# Side-chain swaps in an antibody Fv against a BrnT family toxin

Target, a BrnT family toxin from Pseudomonadota: MKLEWDADKAALNLQKHGISFEDAALVFYDDGRIESYDGREDYGEDRWATIGLAVWSVLYVVYTVREEESIRIISARKAISHEQQQYREANS

Starting Fv: VH: QVQLVQSGAEVKKPGSSVKVSCKASGGSFSDYAISWVRQAPGQGLEYLGWINPDIDLRKYNEKFKGRVTITADKSTSTAYMELSSLRSEDTAVYYCARFPLGGSKNGKDDYWGQGTMVTVSS VL: DVVMTQSPLSLPVTLGQPASISCRSSQSFLPIIASVFIYWFQQRPGQSPRRLIYKLSNRDSGVPDRFSGSGSGTDFTLKISRVEAEDVGVYYCMQVLHFPPTFGQGTKLEIK

HC and LC mark the binder's heavy and light chains, each numbered sequentially rather than by an antibody scheme. The site centres on target Trp56, surrounded by HC Ala33, Trp50, Asn52 and Phe99. The LC lies along the target's helical stretch from Glu22 to Tyr29. All structures and outcomes here are predictions, with no measurements behind them.

## Round 1: HC leucine 57 to arginine

HC Leu57, in CDR-H2, rests against target Tyr87. Introduced into this binder, arginine is a large setback for predicted binding. No reliable pose emerges, so lost hydrophobic packing is only a possible cause.

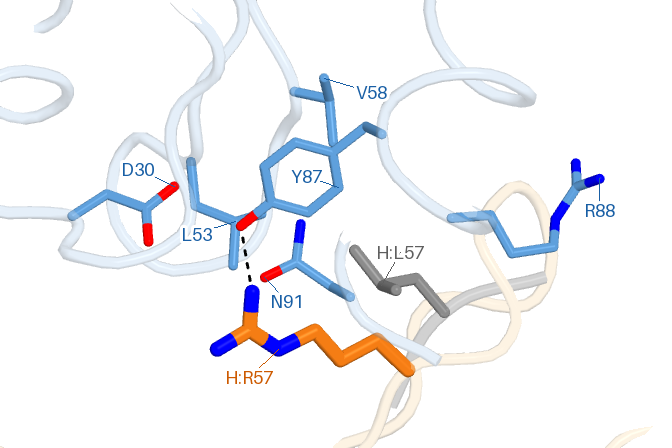
HC leucine 57 (gray) to arginine (orange), with target residues including Tyr87 and Arg88 in blue. Only one of the repeated predictions is pictured each time, with dashes for its possible hydrogen bonds; the text counts only contacts that most of the models share.

## Round 2: LC leucine 30 to proline

LC Leu30, in CDR-L1, grazes target Met1 and Tyr29. Following the swap to proline, the modelled complex is about equally stable. Proline still brushes Tyr29, and this peripheral position seems to contribute little.

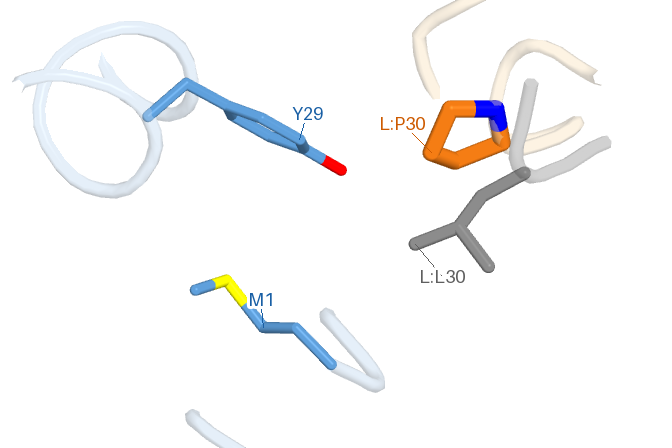
LC leucine 30 to proline, near target Met1 and Tyr29.

## Round 3: HC phenylalanine 99 to alanine

HC Phe99, in CDR-H3, contacts target Trp56. Carrying alanine, the binder is essentially unchanged in predicted binding. Alanine also reaches Trp56, suggesting the phenyl ring is dispensable.

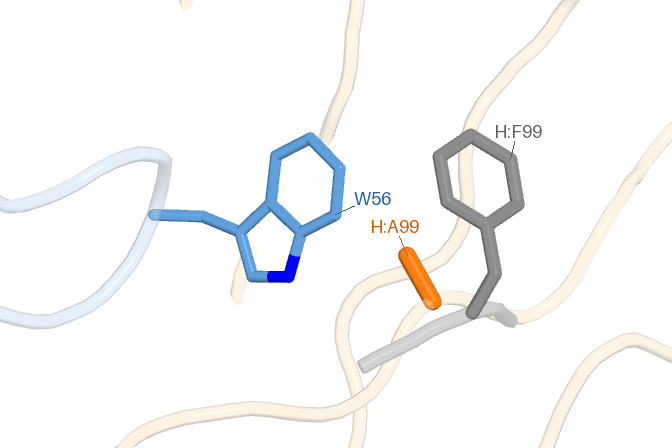
HC phenylalanine 99 to alanine, beside target Trp56.

## Round 4: HC glycine 102 to isoleucine

HC Gly102, in CDR-H3, makes no lasting target contact. Introducing isoleucine is an improvement for predicted binding, and this becomes the parent sequence.

Isoleucine nestles against target Ile19, Asp23 and Ala54, while its backbone hydrogen-bonds to target Ser57. HC Tyr47 gains a hydrogen bond to target Trp56, and HC Leu101 shifts from target Val55 to Trp56. Replacing flexible glycine probably steadies the loop and fills vacant space.

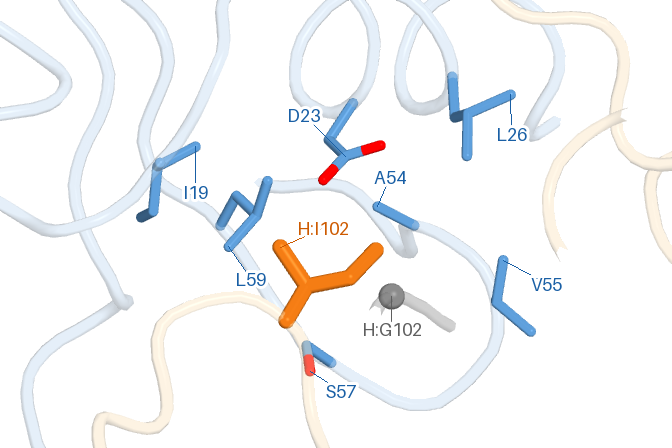
HC glycine 102 to isoleucine near target Ile19, Asp23, Ala54 and Ser57, with the old binder overlaid on the new pose.

## Round 5: HC isoleucine 55 to tryptophan and serine 104 to tyrosine

HC Ile55, in CDR-H2, touches target Val58 and Gln84, its backbone hydrogen-bonded to target Arg88. HC Ser104 has no regular partner. Following both swaps, the complex is predicted to be about as stable, and the parent sequence stays.

Tryptophan trades target Val58 for Ser81, tyrosine meets target Lys78, and HC Asn52 loses its hydrogen bond. Gains and losses may cancel.

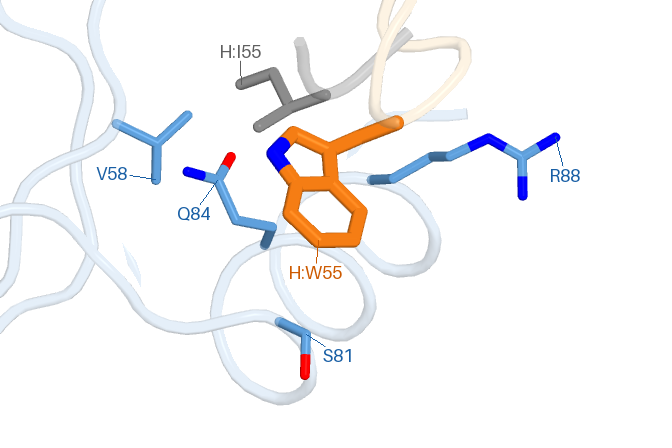
HC isoleucine 55 to tryptophan, among target Val58, Ser81, Gln84 and Arg88.

## Round 6: HC aspartate 56 to tryptophan

HC Asp56, in CDR-H2, skims target Arg88. Carrying tryptophan, the binder is expected to bind much like the parent sequence. The larger side chain also only skims Arg88, apparently finding nothing to grip.

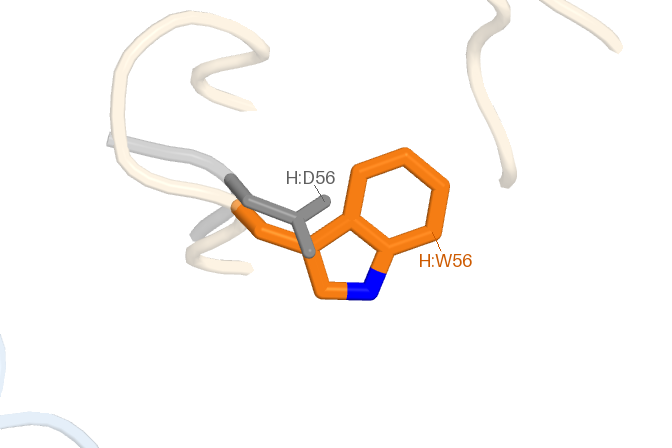
HC aspartate 56 to tryptophan, with no target residue close enough to draw.

## Round 7: HC glycine 103 to tryptophan

HC Gly103, in CDR-H3, lightly touches target His17, Gly18, Ile19 and Lys78. Introduced here, tryptophan is neutral for computed binding and is not kept. It lies against target Ser57, Leu59 and Lys78, and HC Asp54 gains a salt bridge to that lysine. The contacts do not explain the lack of benefit.

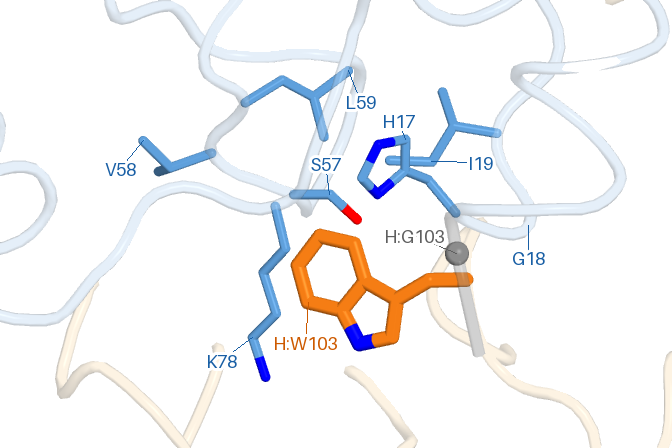
HC glycine 103 to tryptophan, near target Ser57, Leu59 and Lys78.

## Round 8: LC isoleucine 33 to leucine

LC Ile33, in CDR-L1, leans on target Tyr29. Following the swap to leucine, predicted stability is about the same. Leucine keeps Tyr29 and reaches target Leu3, so either aliphatic shape seems to suit this hydrophobic patch.

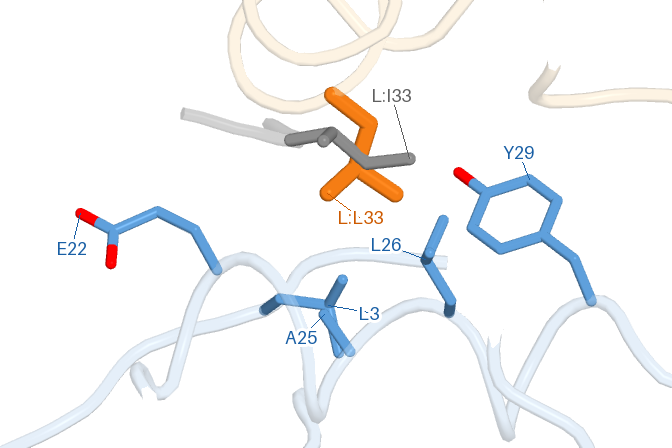
LC isoleucine 33 to leucine, with target Leu3 and Tyr29.

## Round 9: HC asparagine 52 to aspartate

HC Asn52, in CDR-H2, hydrogen-bonds to the backbone of target Trp56. Carrying aspartate, the binder is about unchanged in modelled binding. The bond disappears and HC Ile55 leaves target Val58, suggesting neither contact is essential.

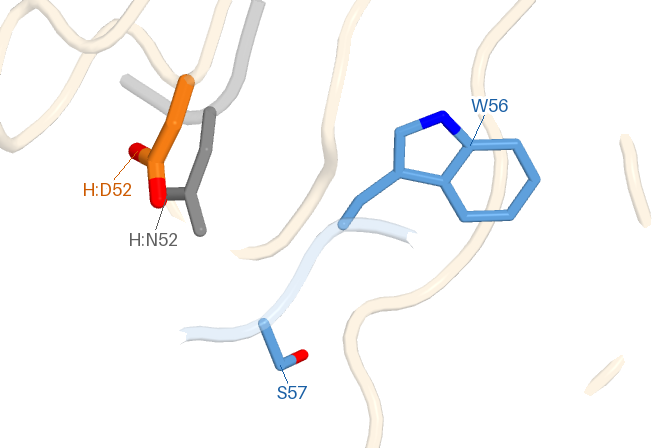
HC asparagine 52 to aspartate, beside target Trp56 and Ser57.

## Round 10: HC asparagine 52 to glycine

The parent sequence retains HC Asn52 and its bond to target Trp56. Introducing glycine is a neutral change for predicted binding. Glycine makes no persistent contact, and HC Ile55 loses target Val58 and Arg88. The remaining interface presumably compensates.

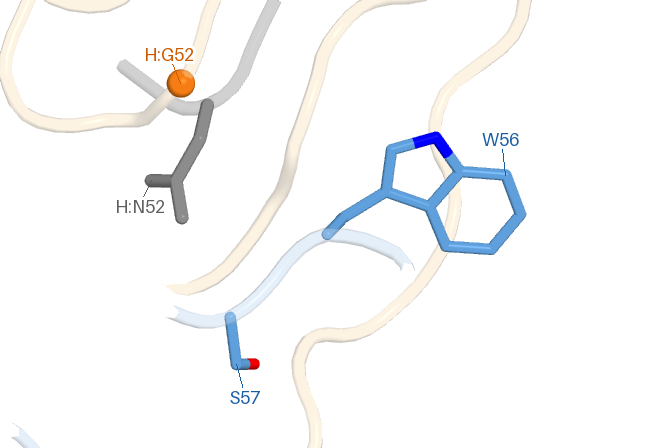
HC asparagine 52 to glycine, beside target Trp56 and Ser57.

## Round 11: HC leucine 101 to asparagine and isoleucine 102 to threonine

HC Leu101 touches target Trp56, while HC Ile102 meets target Ile19, Asp23, Ala54 and Ser57. Following both swaps, the modelled complex is less stable.

Asparagine only grazes target Trp56 and Ser57. Threonine loses target Ile19 but keeps the other partners and hydrogen-bonds to the Ala54 backbone. Reduced hydrophobic packing may be responsible, though the pair does not show which swap matters.

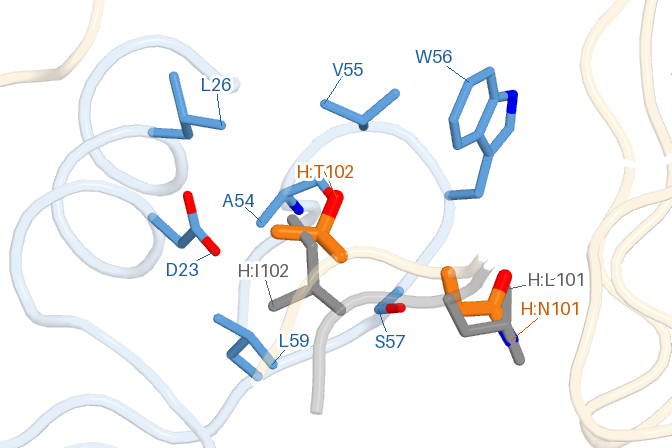
HC leucine 101 to asparagine and isoleucine 102 to threonine, near target Asp23, Ala54 and Trp56.

## Round 12: HC isoleucine 55 to lysine

HC Ile55 still engages target Val58, Gln84 and Arg88. Carrying lysine, the binder is impaired in predicted binding relative to the parent sequence.

The Val58 contact and the HC Asn52 hydrogen bond vanish, but both also vanish in round 5 without a net cost. A likelier cause is the positive charge placed near target Arg88.

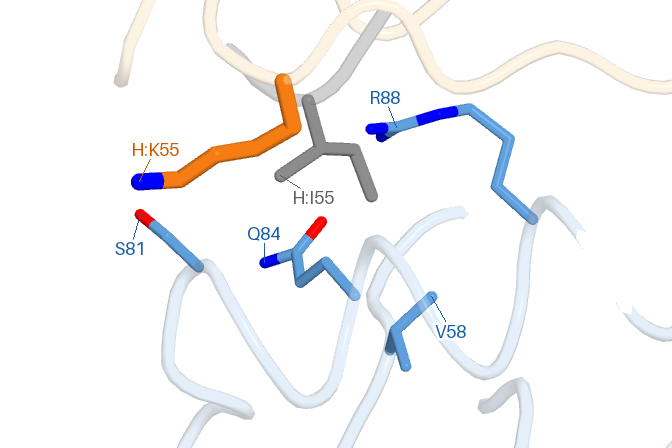
HC isoleucine 55 to lysine, among target Val58, Gln84 and Arg88.

## Round 13: LC leucine 30 to proline and proline 101 to phenylalanine

Neither LC Leu30 nor LC Pro101, in CDR-L3, consistently touches the target in the parent sequence. Introduced together, the swaps are a large improvement for predicted binding, and both are carried forward.

Phenylalanine settles against target Val55 and Trp56, the new proline brushes target Tyr29, and LC Phe37 loses target Leu26. Because the proline swap alone is neutral in round 2, albeit in an earlier parent sequence, the gain probably comes from the aromatic ring covering the target's hydrophobic loop.

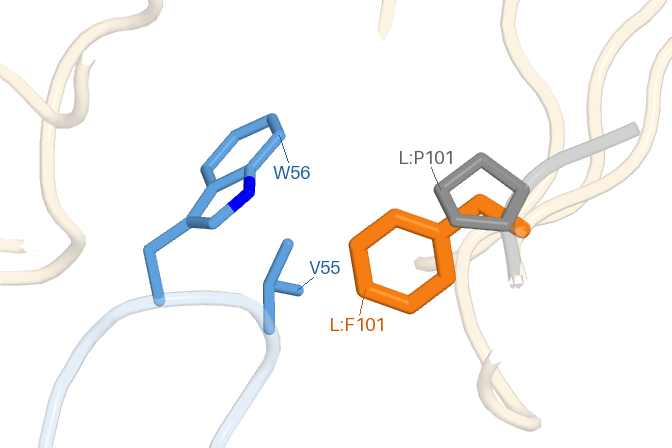
LC proline 101 to phenylalanine, beside target Val55 and Trp56.

## Round 14: LC lysine 55 to tyrosine

LC Lys55, in CDR-L2, forms a salt bridge with target Asp23. Following the swap to tyrosine, the computed complex is less stable.

Tyrosine touches and hydrogen-bonds to Asp23, probably a poor substitute for charge pairing. LC Phe37 regains target Leu26, but LC Val36 loses it, and LC Val96 leaves target Val55.

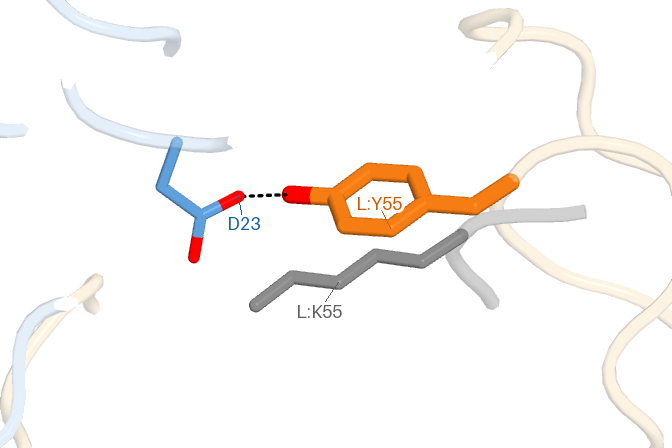
LC lysine 55 to tyrosine, beside target Asp23.

## Round 15: LC phenylalanine 37 to valine

LC Phe37, in CDR-L1, now lacks a stable target contact. Carrying valine, the binder is improved in predicted binding and becomes the parent sequence. Valine meets target Leu26, suggesting a compact side chain fits this helix better once LC Phe101 is present.

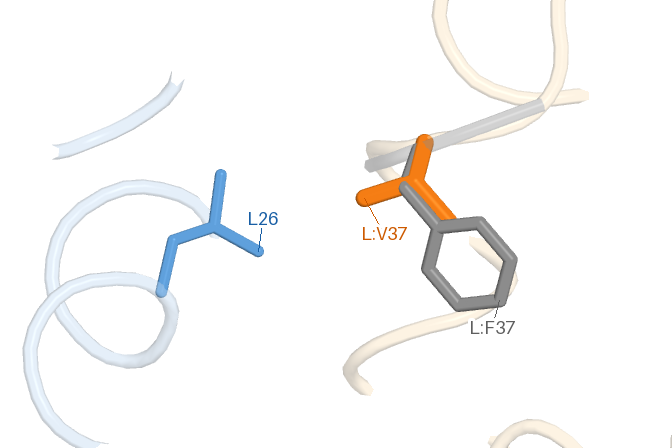
LC phenylalanine 37 to valine, beside target Leu26.

## Round 16: HC glycine 103 to phenylalanine

HC Gly103 still skirts target His17, Gly18, Ile19 and Lys78. Introducing phenylalanine is neutral for predicted binding, so glycine stays. The ring contacts target Ile19, Ser57, Leu59 and Lys78. As with tryptophan, extra packing here brings no evident reward.

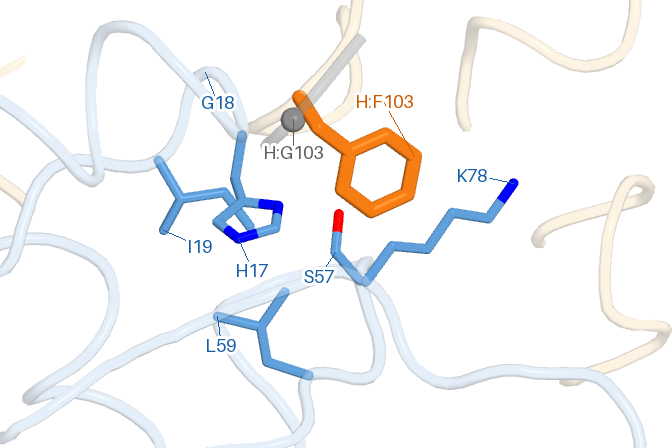
HC glycine 103 to phenylalanine, near target Ile19, Ser57, Leu59 and Lys78.

## Round 17: HC isoleucine 102 to asparagine

HC Ile102 now contacts target Ile19, Asp23, Ala54, Val55 and Leu59, with its backbone bonded to target Ser57. Following the swap to asparagine, the modelled complex is about equally stable, and isoleucine stays.

Asparagine keeps Asp23 and Ser57 and hydrogen-bonds to the Ala54 backbone, perhaps offsetting lost packing. This tolerance of polarity hints that losing HC Leu101 drives the round 11 setback, without proving it.

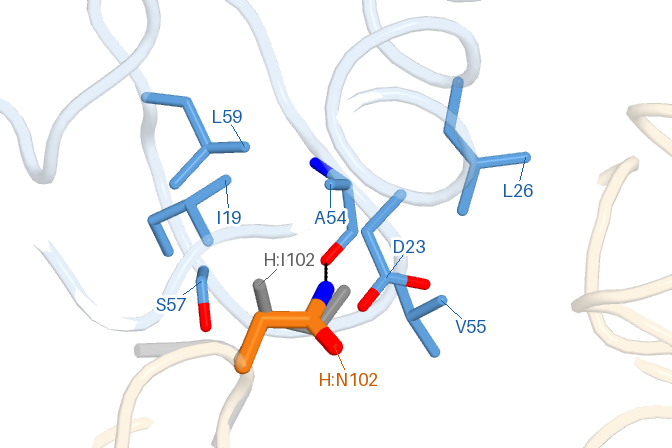
HC isoleucine 102 to asparagine, among target Asp23, Ala54 and Ser57.

## Round 18: HC asparagine 52 to threonine

HC Asn52 still bonds to the backbone of target Trp56. Carrying threonine, the binder roughly matches the parent sequence in predicted binding. Packing against Trp56 replaces the bond, HC Asp31 pairs with target Lys78, and contacts with target Val58 and Leu59 lapse, plausibly an even trade.

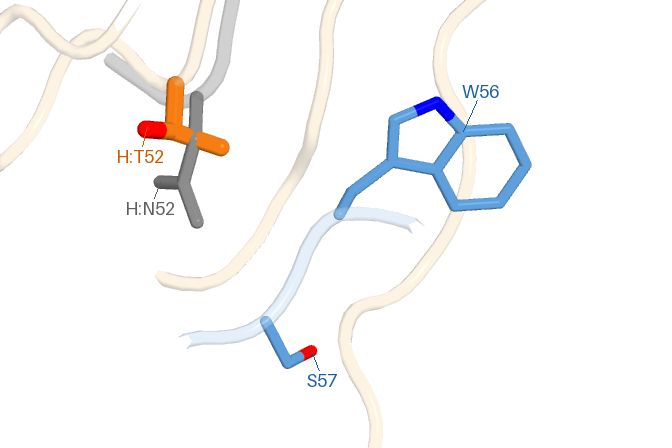
HC asparagine 52 to threonine, beside target Trp56 and Ser57.

## The final sequence

The best design overall comes from round 15: VH: QVQLVQSGAEVKKPGSSVKVSCKASGGSFSDYAISWVRQAPGQGLEYLGWINPDIDLRKYNEKFKGRVTITADKSTSTAYMELSSLRSEDTAVYYCARFPLIGSKNGKDDYWGQGTMVTVSS VL: DVVMTQSPLSLPVTLGQPASISCRSSQSFPPIIASVVIYWFQQRPGQSPRRLIYKLSNRDSGVPDRFSGSGSGTDFTLKISRVEAEDVGVYYCMQVLHFPFTFGQGTKLEIK

It carries HC glycine 102 to isoleucine, LC leucine 30 to proline, LC phenylalanine 37 to valine and LC proline 101 to phenylalanine. Its interface is confidently modelled, and its predicted binding is far better than that of the starting Fv.

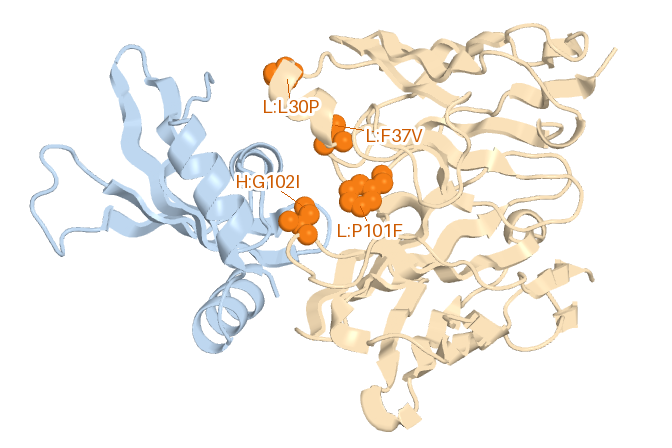
The final complex, with the target pale blue, the binder pale orange and the changed side chains as orange spheres.

## What this target wants

The predictions favor hydrophobic cover around target Val55 and Trp56, with an aromatic ring at LC 101 and probably leucine at HC 101, alongside HC Trp50. At HC 102 they prefer a side chain to glycine, with isoleucine and asparagine both supporting a backbone hydrogen bond to target Ser57.

Along the target's helices, they favor compact valine at LC 37 against Leu26, positive lysine at LC 55 opposite Asp23, and leucine at HC 57 against Tyr87. They disfavor positive side chains at HC 55 and HC 57, giving up the Asp23 salt bridge, and making HC 101 and 102 polar together. HC 52 tolerates several small residues, while aromatic bulk at HC 56 or HC 103 brings no predicted gain.